# Designing a minibinder for (R)-specific enoyl-CoA hydratase

Target, a bacterial (R)-specific enoyl-CoA hydratase: MKKIKVGETYTQDVRYTQANVDMFAKISGDNNPIHIDADYASKTPFGKPIVHGFFAGAIFSKVFGTQWPGEGTIYMFQDMAFLAPVFVENDYIAKFEVIEINEEKHRGVIKCTLEDHQGKIIITGQAKLMHKEKF

Starting binder: SEEEAAQEALQEELQEQATQLLQDAMRLVKGAKSDEEAERHRADWERRLEALQQEAQKHGLYVNFQ

In silico complex, binder last:
């Protein structure tokens, strides 16, 4: 099995719908009207509902656990800064770059961003992962 | 270290500016007398926030938009 190397990259297109956000609000309990009430949001600088930061960041977990490195990934740490709001019905791309690998401990440090289609960084952070076969 | 403390202080200063930008934009949008005025304030907020993020990035920093 081919190991992941420092400098390797991965990308994932993602789009959030209001139905997705409403479901996350119900299961998380985060019912802040800025996420679910269009009239309320229309009276803010955002103008329309925004995606919960943790829900937007969940794309990182989806990629790591199911795609790259994939099944067997242990998700040890994640930090995130929320640089701009994430809007429903907008196209984003999640981007990943391996910045550090410890082969003896089978660990990797991954830079994670969520970007709009113009390359504006919306979310940025780092993940620390373990994978016995891929790192 | 003194460098870590200086970086932390700069991070805090820039974050305070981002928070103030949003608070000002909240007030301006709330007080807008037309949809066109509100949209101008939203666009201005987005522009100012982006400029602030670019300034932060010169120092290897990022600030939250709130």
């Amino acid at each position: 099995m081919k190991k992941i190397k420092v400098g390797e990259t991965y990308t994932q297109d993602v789009r959030y719908t209001q139905a997705n956000v409403d479901m996350f609000a119900k299961i998380s309990g985060d019912n802040n009207p800025i996420h679910i009430d269009a009239d309320y949001a229309s009276k803010t600088p955002f103008g329309k509902p925004i995606v919960h930061g943790f829900f937007a960041g969940a794309i990182f977990s989806k990629v790591f656990g199911t795609q790259w490195p994939g099944e067997g990934t242990i998700y040890m740490f994640q930090d995130m800064a929320f640089l701009a709001p994430v809007f429903v019905e907008n196209d984003y791309i999640a981007k990943f770059e391996v910045i550090e690998i410890n082969e003896e401990k089978h660990r990797g440090v991954i830079k994670c961003t969520l970007e709009d289609h113009q390359g504006k960084i919306i979310i940025t952070g780092q993940a620390k992962l373990m994978h016995k076969e891929k790192f | 270290s003194e460098e870590e403390a200086a970086q932390e202080a700069l991070q805090e200063e820039l974050q305070e500016q981002a928070t103030q930008l949003l608070q000002d934009a909240m007030r301006l949008v709330k007080g807008a007398k037309s949809d066109e005025e509100a949209e101008r304030h939203r666009a201005d907020w987005e522009r100012r926030l982006e400029a602030l993020q670019q300034e932060a990035q010169k120092h290897g920093l990022y600030v939250n938009f709130q």

All structures and binding outcomes here are computed predictions, and none is a laboratory measurement.

## The binder's terminal loop and second helix

Q: Trial 1 applies F65D to the starting binder, our first reference (the best design so far). Loop residue Phe65 lies against target Phe46, Phe82, Leu83, Ala84 and Pro85, and its backbone hydrogen-bonds to Phe82's. Could you please say whether this swap favours binding?

A: No, it is predicted to be very unfavourable. No reliable complex emerges, probably because a small, charged aspartate suits this hydrophobic patch poorly.

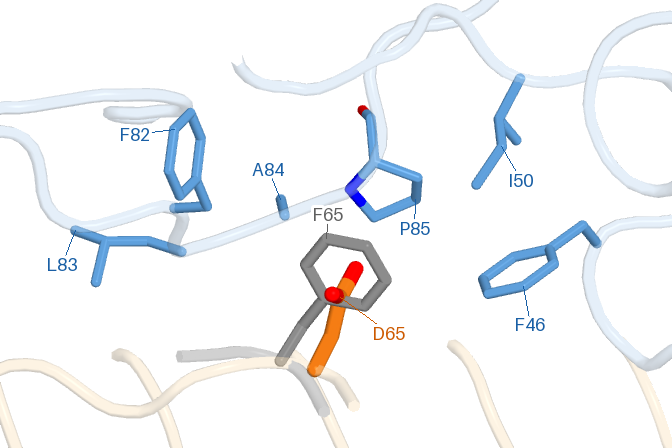
F65D, with the old side chain gray, the new one orange, and target residues including Phe46, Phe82 and Pro85 blue. In every panel, a dashed line is a polar contact in that particular model; the discussion ignores those that don't recur across predictions.

Q: Trial 2 is R42L+F65A. Besides Phe65, it replaces second-helix Arg42, which hydrogen-bonds to the target backbone at Ser42 and Thr44 and touches Pro45 and Gly47. If built, would this variant beat the reference?

A: Probably not; it is predicted to fall far short. Its placement is uncertain. Leucine's side chain cannot hydrogen-bond and alanine covers little surface, so either swap could be responsible.

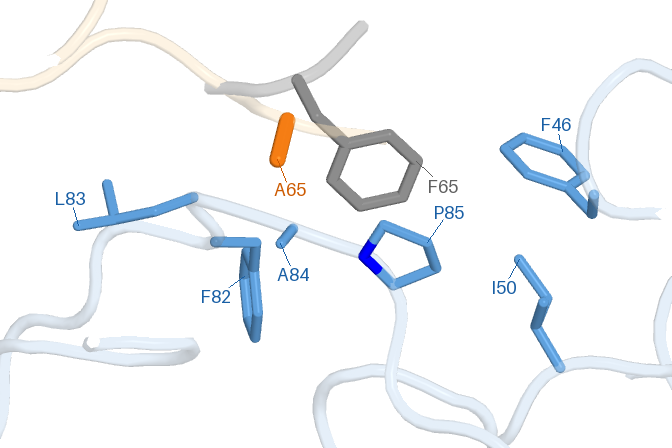
F65A, overlaid on the reference pose near target Phe46, Phe82 and Pro85.

Q: In trial 3, Q53I replaces a second-helix glutamine that touches target Leu83 and hydrogen-bonds to its backbone. Does it help, hurt or leave binding alone?

A: It hurts predicted binding badly, leaving no dependable pose. Isoleucine's inability to supply that hydrogen bond is a likely cause.

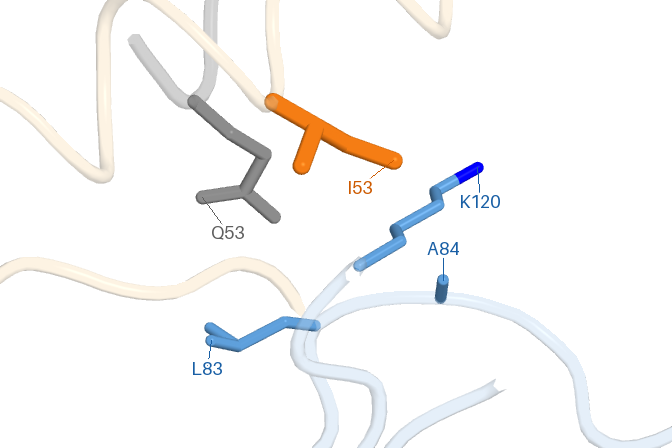
Q53I beside target Leu83, Ala84 and Lys120.

Q: Trial 4, R42Q+W45F, changes the binder's backbone-binding Arg42 and its Trp45, which rests on target Pro45, Phe46 and Pro85. True or false: binding strengthens.

A: False; predicted binding gets much weaker, with no trustworthy contacts to inspect. The smaller ring may span those prolines poorly, but the swaps' effects cannot be separated.

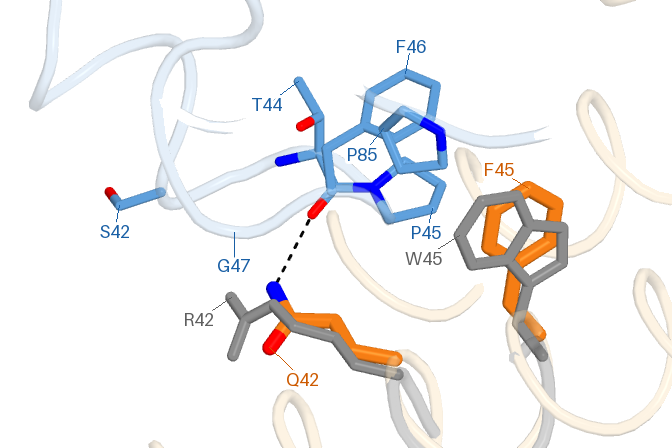
R42Q+W45F near target Ser42, Thr44, Pro45, Phe46 and Pro85.

Q: Trial 5, R42Q+Y62E, pairs the same Arg42 swap with replacement of loop residue Tyr62, which contacts target Leu83 and Thr124. Is binding diminished?

A: Yes, greatly, in the prediction. The binder finds no convincing position. Putting a charge against target Leu83 may be costly, though R42Q could contribute.

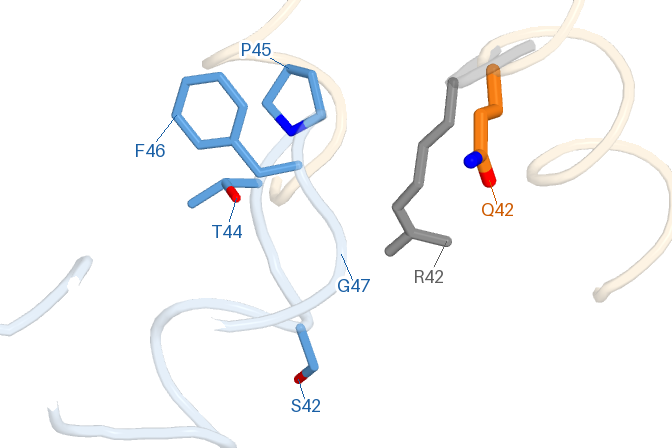
R42Q, overlaid on the reference pose near target Ser42, Thr44 and Pro45.

Q: Trial 6, Q53F, puts a ring where binder Gln53 bonds to target Leu83's backbone. Would you call that favourable?

A: No, it is computed to be strongly unfavourable, again without a reliable pose. Two differently shaped hydrophobic residues now fare badly, suggesting that the hydrogen bond matters.

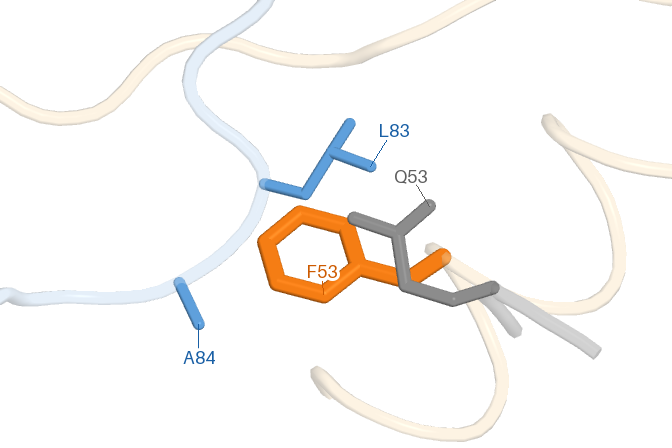
Q53F beside target Leu83 and Ala84.

## The two binder helices

Q: Trial 7, K30Q+E50D, changes Lys30 in the first helix and Glu50 in the second, neither in steady contact with the target. Assuming it were built, would it outbind the reference?

A: Most likely, yes, by prediction, and it becomes the reference. Asp50 forms a salt bridge with target Lys120, while Gln30 grazes target Lys43. The shorter acid may position its charge better, although neither swap is tested alone.

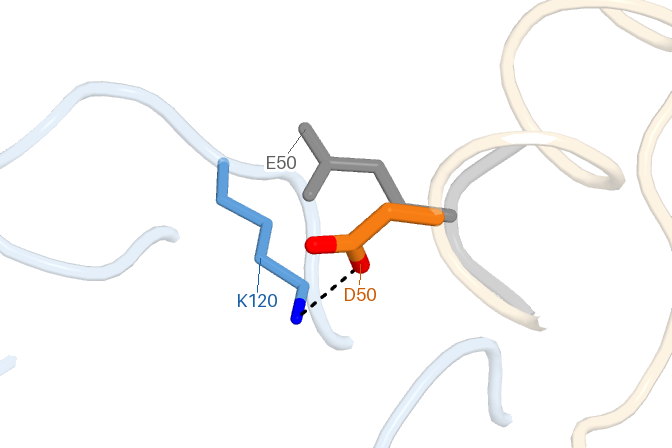
E50D beside target Lys120.

Q: Trial 8, L22F, enlarges first-helix Leu22, which sits against target Pro45 and Phe46. Rate it: helps, hurts or neutral?

A: It helps predicted binding and joins the reference. Phe22 keeps both partners, and binder Gln30 gains a hydrogen bond to target Lys43's backbone. An aromatic face plausibly fits the proline and phenylalanine rings better than leucine does.

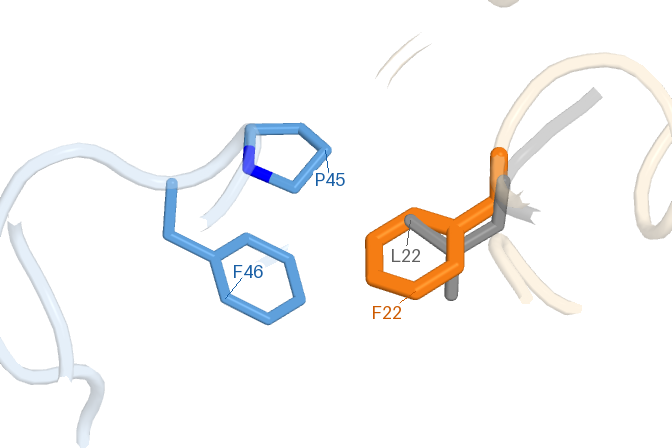
L22F beside target Pro45 and Phe46.

## Around the target's Pro45 and Pro85 loops

Q: Trial 9, W45Y+F65I, replaces binder Trp45 and Phe65, whose shared partners are target Phe46 and Pro85. True or false: this strengthens binding.

A: False; modelled binding weakens. Tyr45 reaches only target Pro45, and Ile65 stops packing against target Phe82 while keeping the backbone bond. New contacts with target Lys43, Ile50 and Ala81 apparently cannot offset the reduced aromatic coverage.

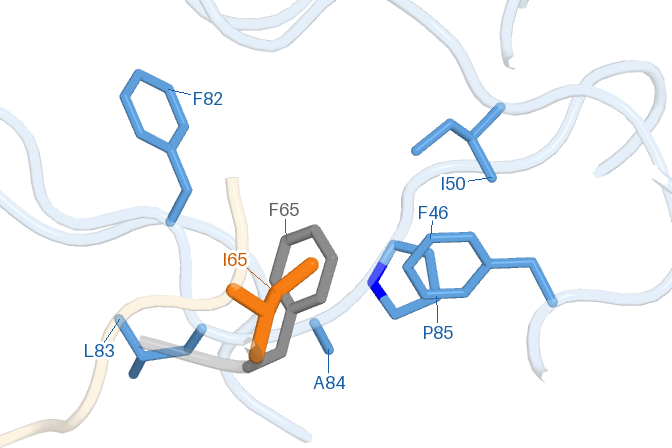
F65I near target Phe46, Ile50, Phe82 and Pro85.

Q: Trial 10 is A25M+R42Y. Binder Ala25 touches target Pro45, and binder Arg42 bonds to that same loop's backbone. Is binding diminished in this variant?

A: Yes, predicted binding drops sharply, and no credible pose remains. Either bulky replacement might crowd the loop, and tyrosine may fail to reproduce arginine's hydrogen bonds.

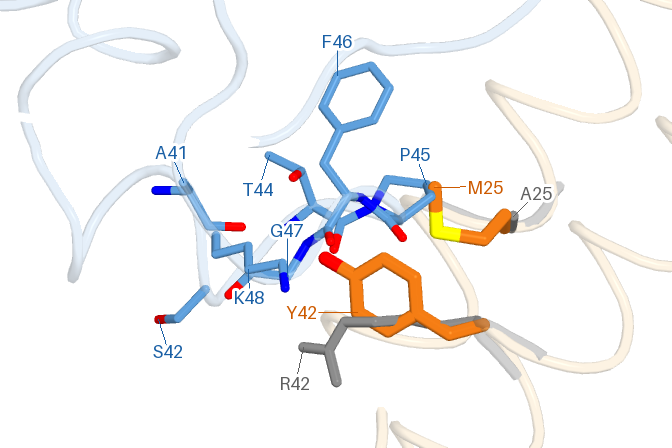
A25M+R42Y, overlaid on the reference pose along target Ala41 to Lys48.

Q: Trial 11 is D50L+V63L. Binder Asp50 pairs with target Lys120, while binder Val63 brushes target Phe82 and Leu83. May I ask whether this change is favourable?

A: No, the prediction is unfavourable. Leu50 has no steady partner, and Leu63 remains marginal. Binder Trp45 also loses target Pro85, and binder Asn64 loses its hydrogen bond to target Phe82. The missing salt bridge is a plausible cause, but V63L may share the blame.

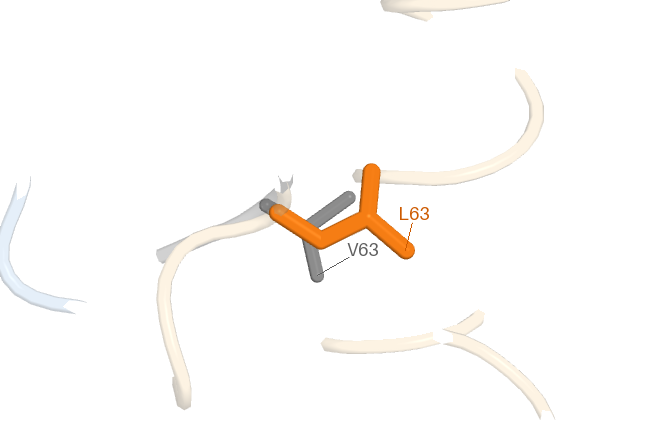
V63L, with no target residue near enough to draw.

Q: Trial 12 makes F65I alone, removing the ring that meets target Phe46 and Phe82 through Pro85. Would this variant beat the reference?

A: Probably not; it is expected to fall short. Ile65 again keeps the backbone bond but loses packing against target Phe82. Binder Val29 and Trp45 lose target Thr44 and Pro85 respectively, although Gln30 gains packing against target Lys43. Hydrophobicity alone seems insufficient here without the ring's size and shape.

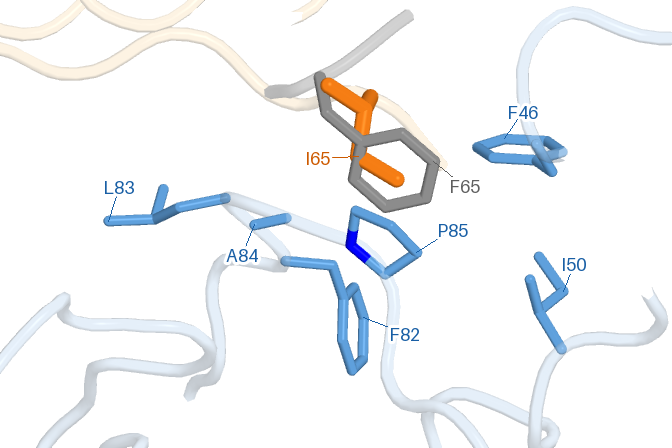
F65I near target Phe46, Phe82, Leu83 and Pro85.

## Along the helices and into the terminal loop

Q: Trial 13, Q7L+E8R, alters first-helix Gln7 and Glu8, which make no lasting target contact. Helpful, harmful or neutral?

A: About neutral in the prediction, so the reference stays. Neither new residue engages the target, which probably explains the result.

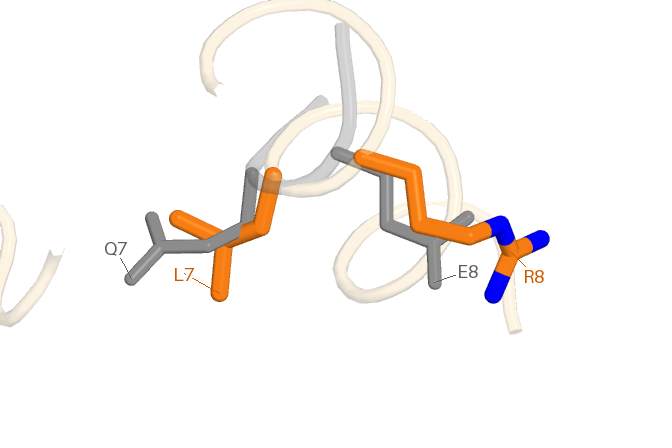
Q7L+E8R, with no target residue near enough to draw.

Q: Trial 14, Q53V, replaces the binder glutamine bonded to target Leu83's backbone. True or false: binding improves.

A: False; computed binding gets weaker. Val53 touches target Leu83 without the hydrogen bond, and binder Asp50 loses its salt bridge. As with isoleucine and phenylalanine, a nonpolar side chain seems a poor substitute for the amide.

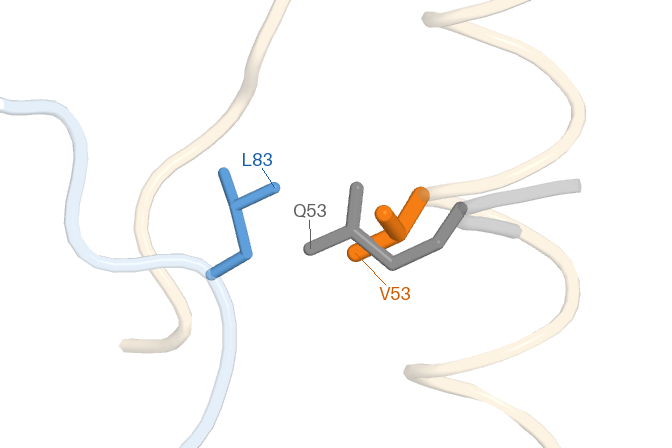
Q53V beside target Leu83.

Q: Trial 15 is R42Q+Q57Y. Binder Arg42 bonds to target Ser42 and Thr44, while second-helix Gln57 has no steady partner. Is binding diminished?

A: No; predicted binding is enhanced, and both swaps enter the reference. Gln42 preserves arginine's backbone bonds and packing, Tyr57 skims target Leu83 and Ile121, and binder Gln30 loses its bond to target Lys43. These contacts do not explain the gain. Still, glutamine's fit here suggests that W45F and Y62E drove the losses in trials 4 and 5, though the reference has since changed.

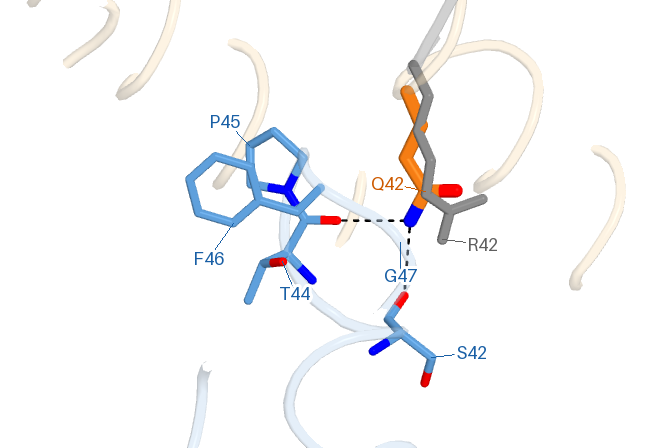
R42Q near target Ser42, Thr44, Pro45 and Gly47.

Q: Trial 16, F22M+F65E, replaces binder Phe22, resting on target Pro45 and Phe46, and binder Phe65, covering the patch around target Phe82. Could you say whether this favours binding?

A: No, it is predicted to be highly unfavourable. Met22 keeps both partners, but Glu65 loses target Phe82 and Pro85, including the backbone bond. Binder Asp50's salt bridge disappears too, although Tyr57 settles against target Leu83. An acid on the hydrophobic patch is the likelier culprit, echoing F65D, but F22M may contribute.

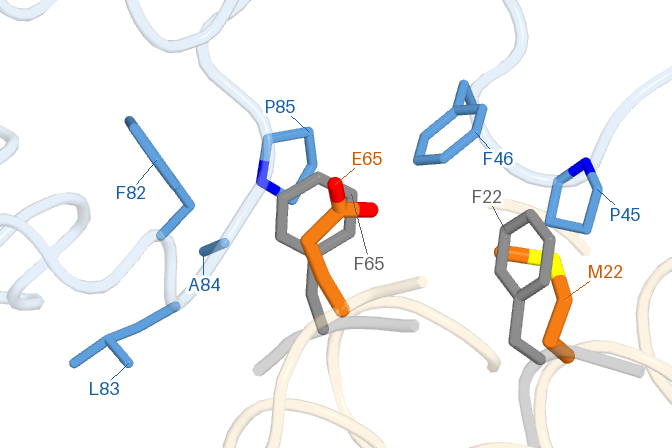
F22M+F65E near target Pro45, Phe46, Phe82 and Pro85.

## The whole interface

The best design comes from trial 15, carries L22F+K30Q+R42Q+E50D+Q57Y, and is predicted to bind far better than the start, with a confidently modelled interface.

Final binder: SEEEAAQEALQEELQEQATQLFQDAMRLVQGAKSDEEAERHQADWERRLDALQQEAYKHGLYVNFQ

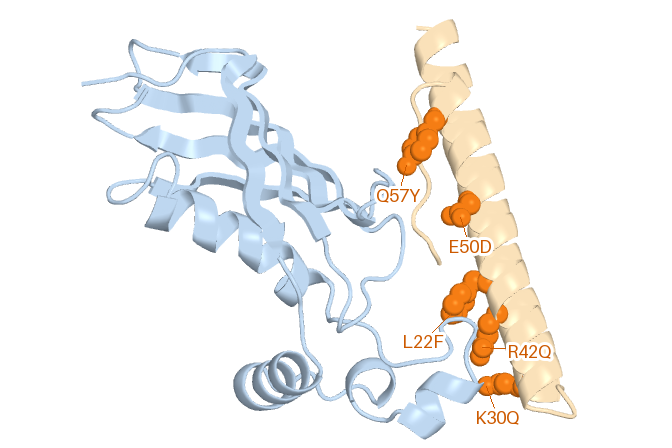
The final complex, with the target pale blue, the binder pale orange, and side chains that differ from the start as orange spheres.

The predictions favour aromatic coverage of the target's Pro45–Phe46 and Phe82–Pro85 stretches, supplied by binder Phe22, Trp45, Tyr62 and Phe65. The evidence is firmest at positions 22 and 65, where swaps are tested alone. Binder Ala25, Met26 and Val29 add nonpolar packing along target Lys43 to Pro45.

They also favour well-placed polar groups on the binder: glutamine or arginine at 42 and glutamine at 53 to hydrogen-bond with the target backbone, and aspartate at 50 to pair with target Lys120. They argue against acidic or smaller residues at binder position 65 and nonpolar ones at 53. More tentatively, since the swaps come in pairs, they discourage smaller rings at 45, an acid at 62, losing the acid at 50, and combining methionine at 25 with tyrosine at 42.